# Nanobody design against a WYL domain-containing protein

The target is a WYL domain-containing protein from Bacillaceae.

Target sequence: MNDLLRSMREQIPIDIIYVSNKNIFTKRRILVKSMGEQLIRAYCFNRKLYRTFKKEQILSTQLVYQSQRSS

Starting nanobody: QVQLVESGGGLVQAGGSLTLSCVASGRTFFIDIEGWFRQAPGKEREFVAAIDIFYGTTNYADSVKGRFTISRDDAKNTVYLQMNSLKPEETAVYYCAAGHDDDGDYSASDFEYWGQGTQVTVSS

Backbone model:
């Protein structure tokens, strides 16, 4: 999950598809704060609080860019 | 890698009060939530109360609201359950639990680590 590391290092929000312990799939917008071997701690914009996510339960990642194409 | 040790259980009269304690040790950095469950003989383990480790937000089972209070002492890495106006039907083994809050409903599946349990007996 190179996107998770980039989210942490560059402080870029990232959208994830996360499967809960009850097999419920949700889209979460998070900002990765720290990473362990199997776990991450991130701010979850949906819940407006920091949470621990299991890397194995993250099914997809998409960095959230606020870019303008103007020059 | 997280160990939980409960204490404070015992025998108390109906209408009485008791304070349970749960000391956490080990690699607690990633724990989001800590709480209490209880299990009477022949019954399923049921949720009692939980607290968010960072924000202090609390949640209680409807059956204990207004009588039980969960709190945390961060310096001691300890969570307390103050139980007031105890009823005989609250006789059970009380378990401390810690884990990750997946969906905010505080189900047992959100708690990865469990203590050994402490007996609370409420005499009529």
């Amino acid at each position: 999950m190179n996107d998770l590391l980039r989210s942490m290092r560059e402080q870029i929000p990232i959208d994830i598809i996360y499967v809960s312990n009850k097999n419920i799939f949700t889209k979460r917008r998070i900002l990765v704060k720290s990473m362990g071997e199997q776990l991450i701690r991130a701010y979850c914009f949906n819940r407006k609080l920091y949470r621990t996510f299991k890397k194995e339960q993250i099914l997809s990642t998409q960095l959230v860019y606020q870019s303008q194409r103007s020059s | 890698q997280v160990q939980l040790v409960e204490s404070g259980g015992g025998l108390v009269q109906a209408g009485g009060s008791l304070t349970l304690s749960c000391v956490a040790s080990g690699r607690t950095f990633f724990i989001d939530i800590e709480g209490w469950f209880r299990q009477a003989p022949g019954k399923e383990r049921e949720f009692v109360a939980a607290i968010d480790i960072f924000y202090g937000t609390t949640n209680y089972a409807d059956s204990v609201k207004g009588r039980f209070t969960i709190s945390r002492d961060d310096a001691k890495n300890t969570v307390y359950l103050q139980m007031n106006s105890l009823k005989p039907e609250e006789t059970a083994v009380y378990y401390c639990a810690a884990g990750h809050d997946d969906d905010g409903d505080y189900s047992a599946s959100d708690f990865e680590y469990w203590g050994q349990g402490t007996q609370v007996t409420v005499s009529s």

All structures and binding effects here are predicted by computation rather than measured.

## Asp32→Ile

Against the target, Asp32→Ile makes for a worse predicted binder. In the starting design, this CDR1 aspartate forms a salt bridge with target Arg41, rests against Arg51 and hydrogen-bonds to Thr52. Isoleucine has neither the charge nor the side-chain oxygens for those polar interactions, which probably explains the loss, although the mutant cannot be placed reliably on the target.

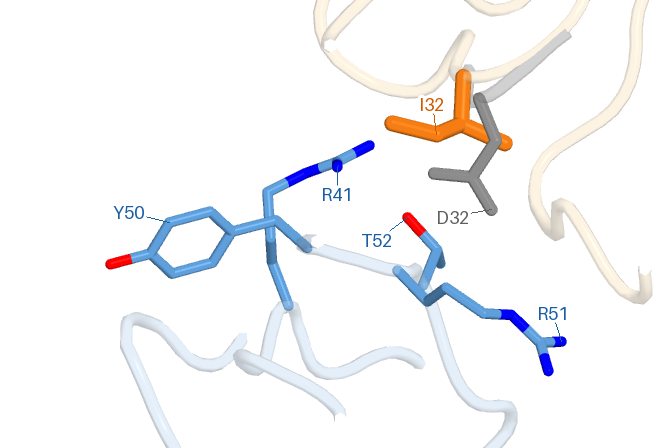
Asp32→Ile laid onto the earlier pose near target Arg41, Arg51 and Thr52, with the old side chain gray, the new one orange and target residues blue. Only one of the repeated predictions is pictured each time, with dashes for its possible hydrogen bonds; the text follows the consensus of the predictions, so the two can differ.

## Asp32→Pro, Tyr55→Phe and Asp101→Val

Together, Asp32→Pro, Tyr55→Phe and Asp101→Val are predicted to be unfavorable for binding. They remove the CDR1 charge that pairs with target Arg41, the CDR2 hydroxyl that reaches the backbone of target Tyr50, and the CDR3 charge that pairs with target Arg47. The mutant's position is uncertain, and any of these losses could be responsible.

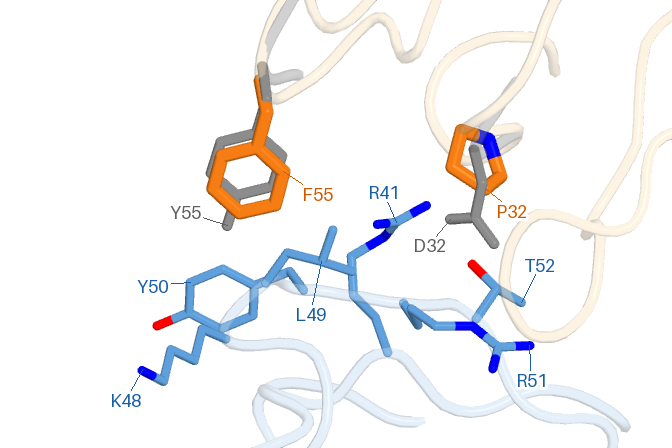
Asp32→Pro and Tyr55→Phe laid onto the earlier pose, with target Arg41, Leu49, Tyr50 and Thr52.

## Phe29→Tyr and Asp101→Asn

In the mutant with Phe29→Tyr and Asp101→Asn, predicted recognition of the target is poorer than in the starting design. Phe29 in CDR1 only grazes target Ser34 and Arg41, whereas the binder's Asp101 makes a salt bridge that asparagine cannot. The lost charge is a plausible cause, but the replacements are not separated and the new contacts are unresolved.

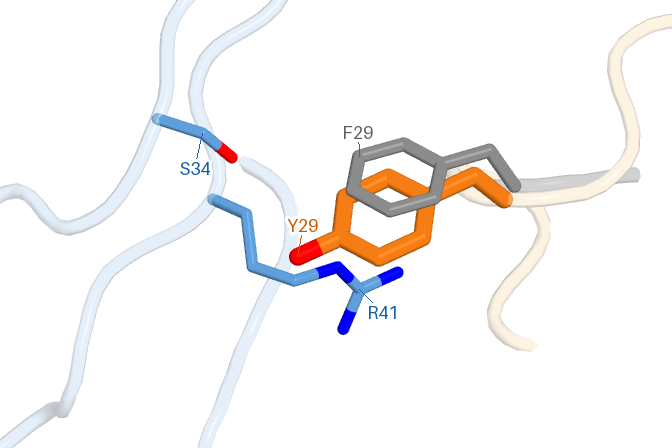
Phe29→Tyr with target Ser34 and Arg41.

## Phe30→Leu

Compared with the starting design, the binder carrying Phe30→Leu shows a loss of predicted affinity. This CDR1 ring lies across target Gly36, Leu39, Arg41 and Thr52. No dependable model of the new complex emerges, but leucine, though still hydrophobic, may be too small to cover that patch.

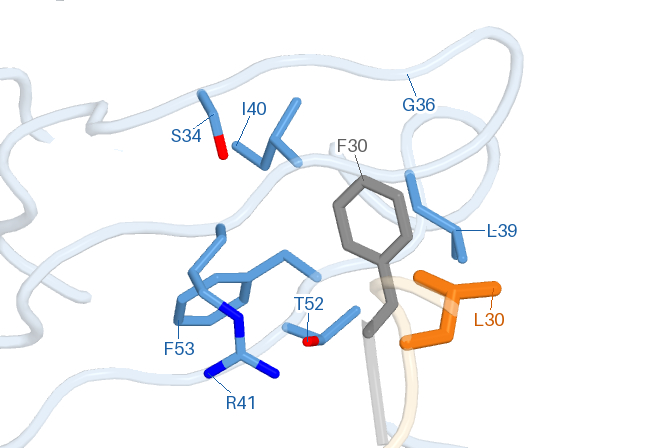
Phe30→Leu laid onto the earlier pose, with target Gly36, Leu39, Arg41 and Thr52.

## Asp52→Glu

In the Asp52→Glu mutant, the binder's modelled hold on the target is weaker. Asp52 in CDR2 has no lasting contact with the target in the starting design, and the longer glutamate's position is uncertain. The contacts do not explain this result.

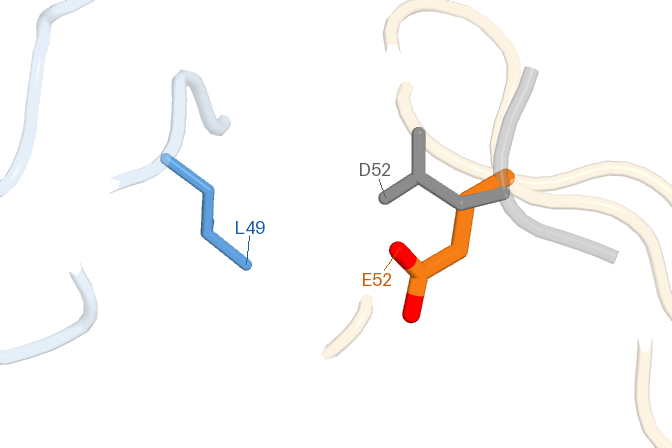
Asp52→Glu with target Leu49.

## Phe54→Tyr, Asp103→Tyr and Ser109→Glu

Introducing Phe54→Tyr, Asp103→Tyr and Ser109→Glu lowers the binder's predicted affinity. Phe54 in CDR2 leans on target Arg41, while in CDR3 Asp103 pairs with target Lys22 and Ser109 makes a backbone hydrogen bond with target Asn21. Losing the acid beside the lysine may matter, but with combined replacements and no trustworthy pose, the cause stays open.

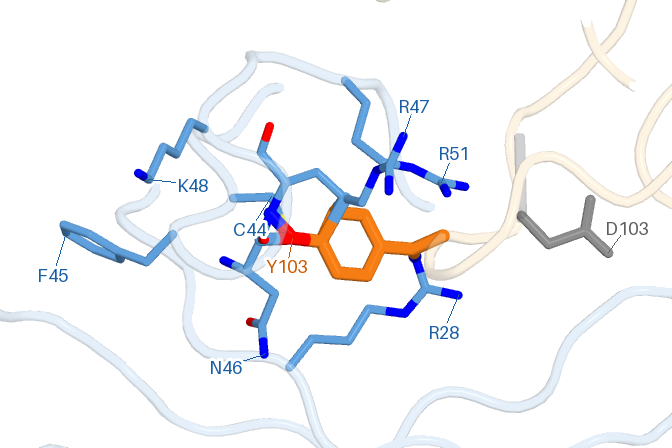
Asp103→Tyr with target Arg28, Phe45, Arg47 and Arg51.

## Tyr55→Leu

Tyr55→Leu is expected to make a worse binder against this target. The tyrosine rests on target Leu49 and hydrogen-bonds to the backbone of target Tyr50. Leucine's side chain cannot make that bond, but the mutant's placement is too uncertain to show whether this is the reason.

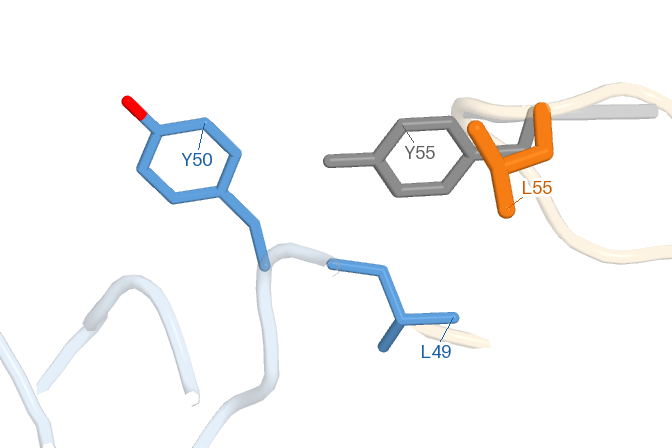
Tyr55→Leu with target Leu49 and Tyr50.

## Asp32→Thr and Asp105→Asn

The pairing of Asp32→Thr with Asp105→Asn is computed to be unfavorable. Both side chains stay polar but lose their charge, giving up the CDR1 salt bridge to target Arg41 and a CDR3 salt bridge to target Lys22. Although the new geometry is unresolved, this suggests that polarity alone is insufficient at one or both positions. The starting nanobody remains the best design so far.

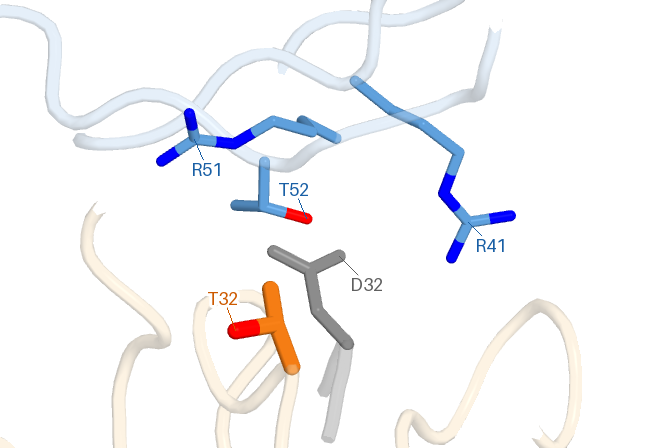
Asp32→Thr with target Arg41, Arg51 and Thr52.

## Phe30→Trp, Ile31→Leu and Phe54→Gly

With Phe30→Trp, Ile31→Leu and Phe54→Gly, predicted recognition of the target is greatly improved over the starting design. Trp30 covers the patch that phenylalanine occupied and extends to target Ser34, Met35 and Ile40. The backbone hydrogen bonds from binder positions 30 and 31 to target Arg41 disappear, Leu31 only brushes that arginine, and Gly54 leaves it altogether. The binder's Asp32 gains a salt bridge with target Arg51 while losing some contact with Thr52.

The broader indole ring is a likely source of the gain, consistent with the poorer result for leucine at position 30, but no mutant isolates it. All three replacements are carried forward.

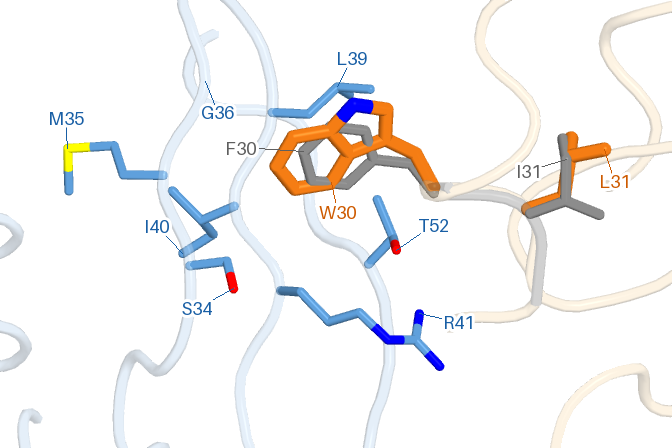
Phe30→Trp and Ile31→Leu with target Ser34, Met35, Leu39, Ile40 and Arg41.

## Asp101→Glu

Compared with the best design so far, the binder carrying Asp101→Glu shows a gain in predicted affinity. The aspartate already pairs with target Arg47 and Arg51. Glutamate keeps those salt bridges, adds one to target Arg28, and nestles against these arginines and Phe53, while its backbone hydrogen-bonds to that of target Thr52. The extra methylene probably carries the charge further into this basic cluster.

Elsewhere, the binder's Tyr55 shifts its hydrogen bond from the backbone of target Tyr50 to that of Arg47, and the binder's Asp32 gives up its salt bridge to target Arg51. Glu101 is carried forward.

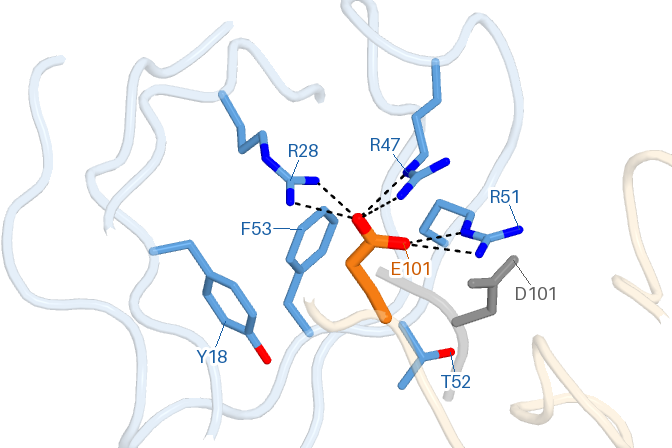
Asp101→Glu with target Arg28, Arg47, Arg51, Thr52 and Phe53.

## Tyr55→Asp and Asp105→Ser

In the mutant with Tyr55→Asp and Asp105→Ser, the binder's predicted hold is about unchanged. Asp55 still touches target Leu49 but loses contact with Arg47, and Ser105 trades a salt bridge with target Lys22 for a hydrogen bond. New hydrogen bonds from the binder's Asp102 and Asp103 to target Arg28 and Ser20, respectively, may offset the losses. Neither replacement is kept.

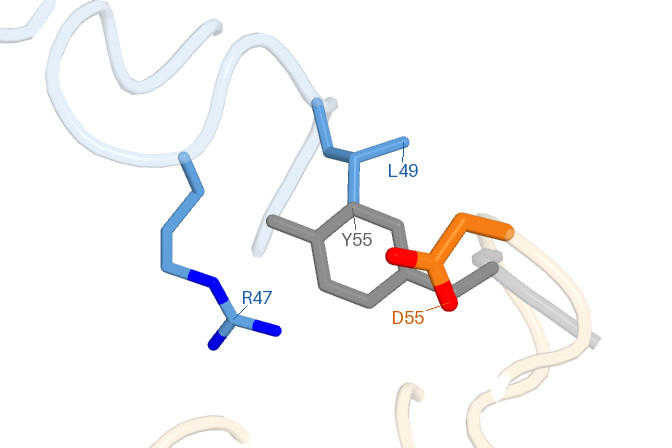
Tyr55→Asp with target Arg47 and Leu49.

## Asp32→Gly, Tyr55→Trp and Asp103→Leu

Introducing Asp32→Gly, Tyr55→Trp and Asp103→Leu sharply lowers computed affinity. The binder loses acids that pair with target Arg41 and Lys22, and takes on a bulkier ring at the position beside target Leu49. It has no well-defined placement. The result fits the other losses seen when Asp32 is replaced, though any of the replacements could contribute.

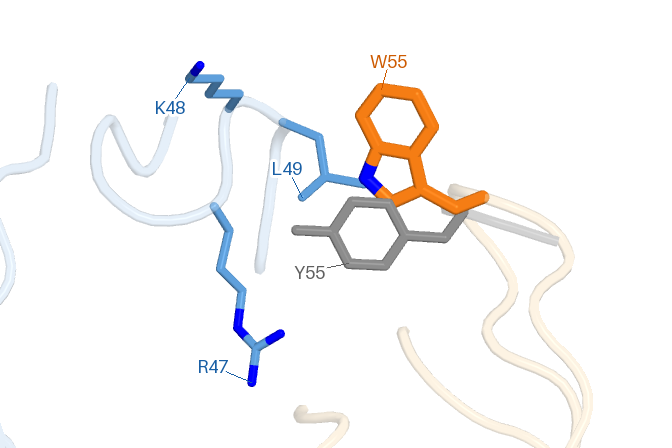
Tyr55→Trp laid onto the earlier pose, with target Arg47, Lys48 and Leu49.

## His100→Tyr and Glu101→Ala

Against the target, His100→Tyr with Glu101→Ala makes for a far worse predicted binder. Tyr100 in CDR3 keeps histidine's contacts with target Leu39 and Thr52 and also reaches Lys54. Ala101 loses all of glutamate's salt bridges and touches only target Arg51. Leaving the arginine cluster without its countercharge looks like the larger cost.

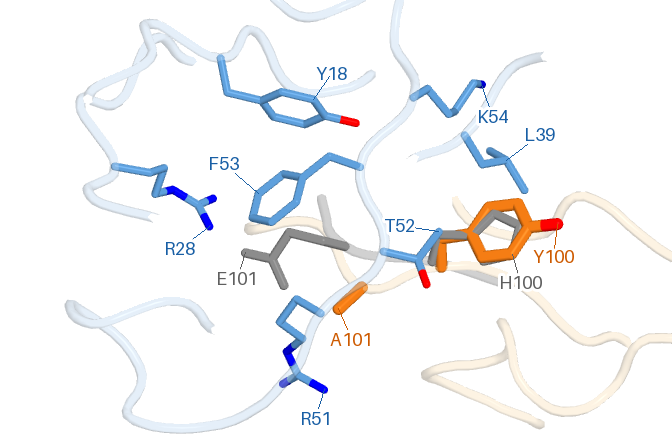
His100→Tyr and Glu101→Ala with target Arg28, Leu39, Arg51, Thr52 and Lys54.

## Ser109→Leu

The predicted effect of Ser109→Leu on binding is unfavorable. Leucine keeps the backbone hydrogen bond with target Asn21 and adds contact with Lys22, so the contacts alone do not account for the decline. A hydrophobic side chain may be poorly suited to this polar target loop.

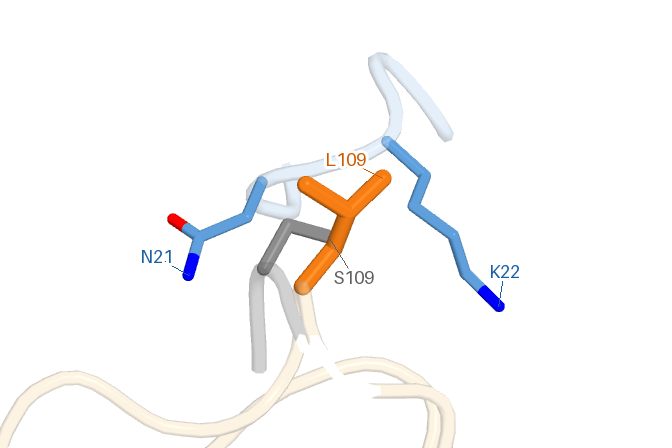
Ser109→Leu with target Asn21 and Lys22.

## Glu101→Ala

With Glu101→Ala alone, predicted recognition is far poorer than in the best design so far. A methyl group cannot reproduce glutamate's salt bridges to target Arg28, Arg47 and Arg51, and the binder can no longer be positioned with confidence. This replacement is therefore enough for a large loss without any change at the binder's His100.

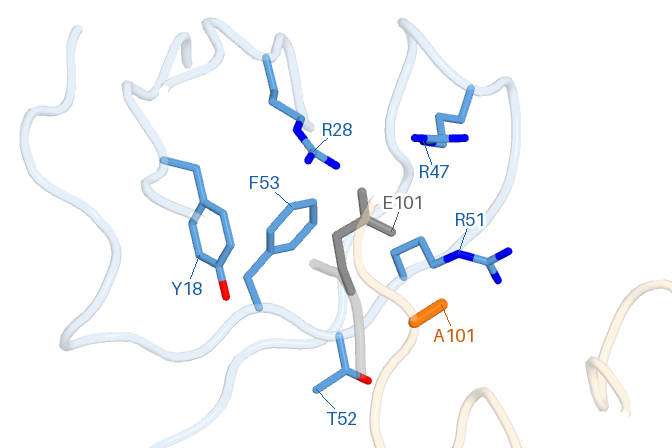
Glu101→Ala with target Arg28, Arg47, Arg51 and Phe53.

## Phe29→Gly and Asp102→Ser

Relative to the best design so far, the binder carrying Phe29→Gly and Asp102→Ser gains predicted affinity. Gly29 only skims target Arg41, where the ring had rested. In CDR3, Ser102 gives up aspartate's contacts with target Ser20 and Asn21 and makes a backbone hydrogen bond with target Arg47. The binder's Asp103 gains a hydrogen bond to target Ser20. At target Lys22, the binder's Asp105 swaps a salt bridge for a backbone hydrogen bond, and its Ser107 loses a hydrogen bond.

CDR3 may settle more comfortably with less crowded negative charge, but neither replacement can be credited alone. Both are carried forward.

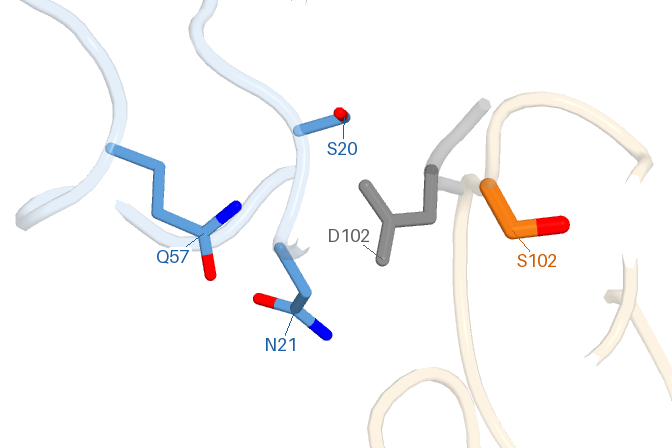
Asp102→Ser with target Ser20, Asn21 and Gln57.

## Asp110→Asn

In the Asp110→Asn mutant, the binder's hold is predicted to be weaker. This CDR3 aspartate forms a salt bridge with target Lys22, whereas asparagine hydrogen-bonds to target Asn21 instead. The binder's Asp103 gains salt bridges to target Arg28 and Arg47, but the hydrogen bonds just acquired at binder positions 102, 103 and 105 are lost. The charge at 110 may help hold the loop in place, and the replacement is not kept.

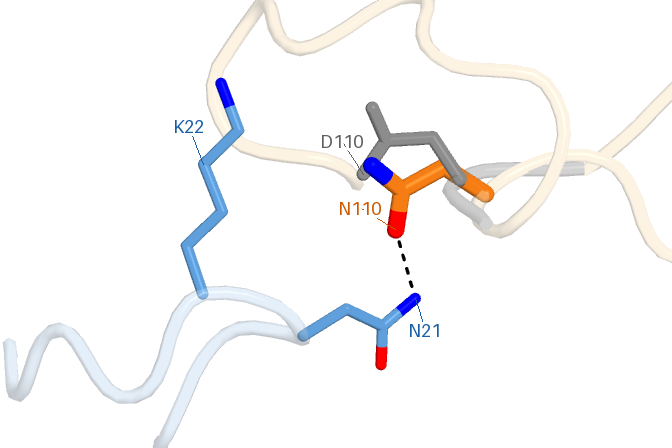
Asp110→Asn with target Asn21 and Lys22.

## The best design and what the target wants

The best design overall carries Phe29→Gly, Phe30→Trp, Ile31→Leu, Phe54→Gly, Asp101→Glu and Asp102→Ser. It is predicted to bind far better than the starting nanobody, with a confidently modelled interface.

Final sequence: QVQLVESGGGLVQAGGSLTLSCVASGRTGWLDIEGWFRQAPGKEREFVAAIDIGYGTTNYADSVKGRFTISRDDAKNTVYLQMNSLKPEETAVYYCAAGHESDGDYSASDFEYWGQGTQVTVSS

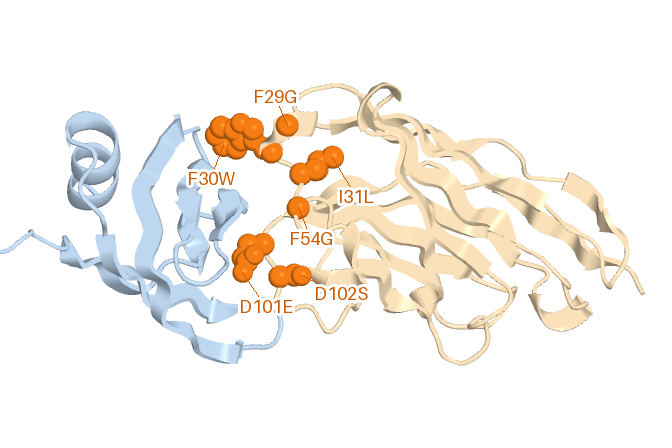
The whole final complex, with the target pale blue, the binder pale orange and side chains that differ from the start as orange spheres.

The predictions favor well-placed acids against this basic surface, together with a broad aromatic side chain. The clearest preference is glutamate at binder position 101, long enough to engage target Arg28, Arg47 and Arg51. Aspartate is favored at 32, opposite target Arg41, and at 110, opposite target Lys22. Tryptophan at 30 appears to suit the strand surface around target Met35 and Leu39, though its gain comes together with Leu31 and Gly54.

In supporting roles, the binder's Tyr55 rests on target Leu49, and His100 on target Leu39 and Thr52. Its Asp52, Asp103 and Glu112 pair with target Arg51, Lys22 and Lys54, respectively.

The predictions disfavor removing the charge at binder positions 32, 101 or 110, and placing leucine at 109. In the starting design, they also disfavor leucine at 30 or 55 and glutamate at 52. Placement seems to matter more than total charge, since serine can stand in for the acid at 102 or 105 in the combinations tried.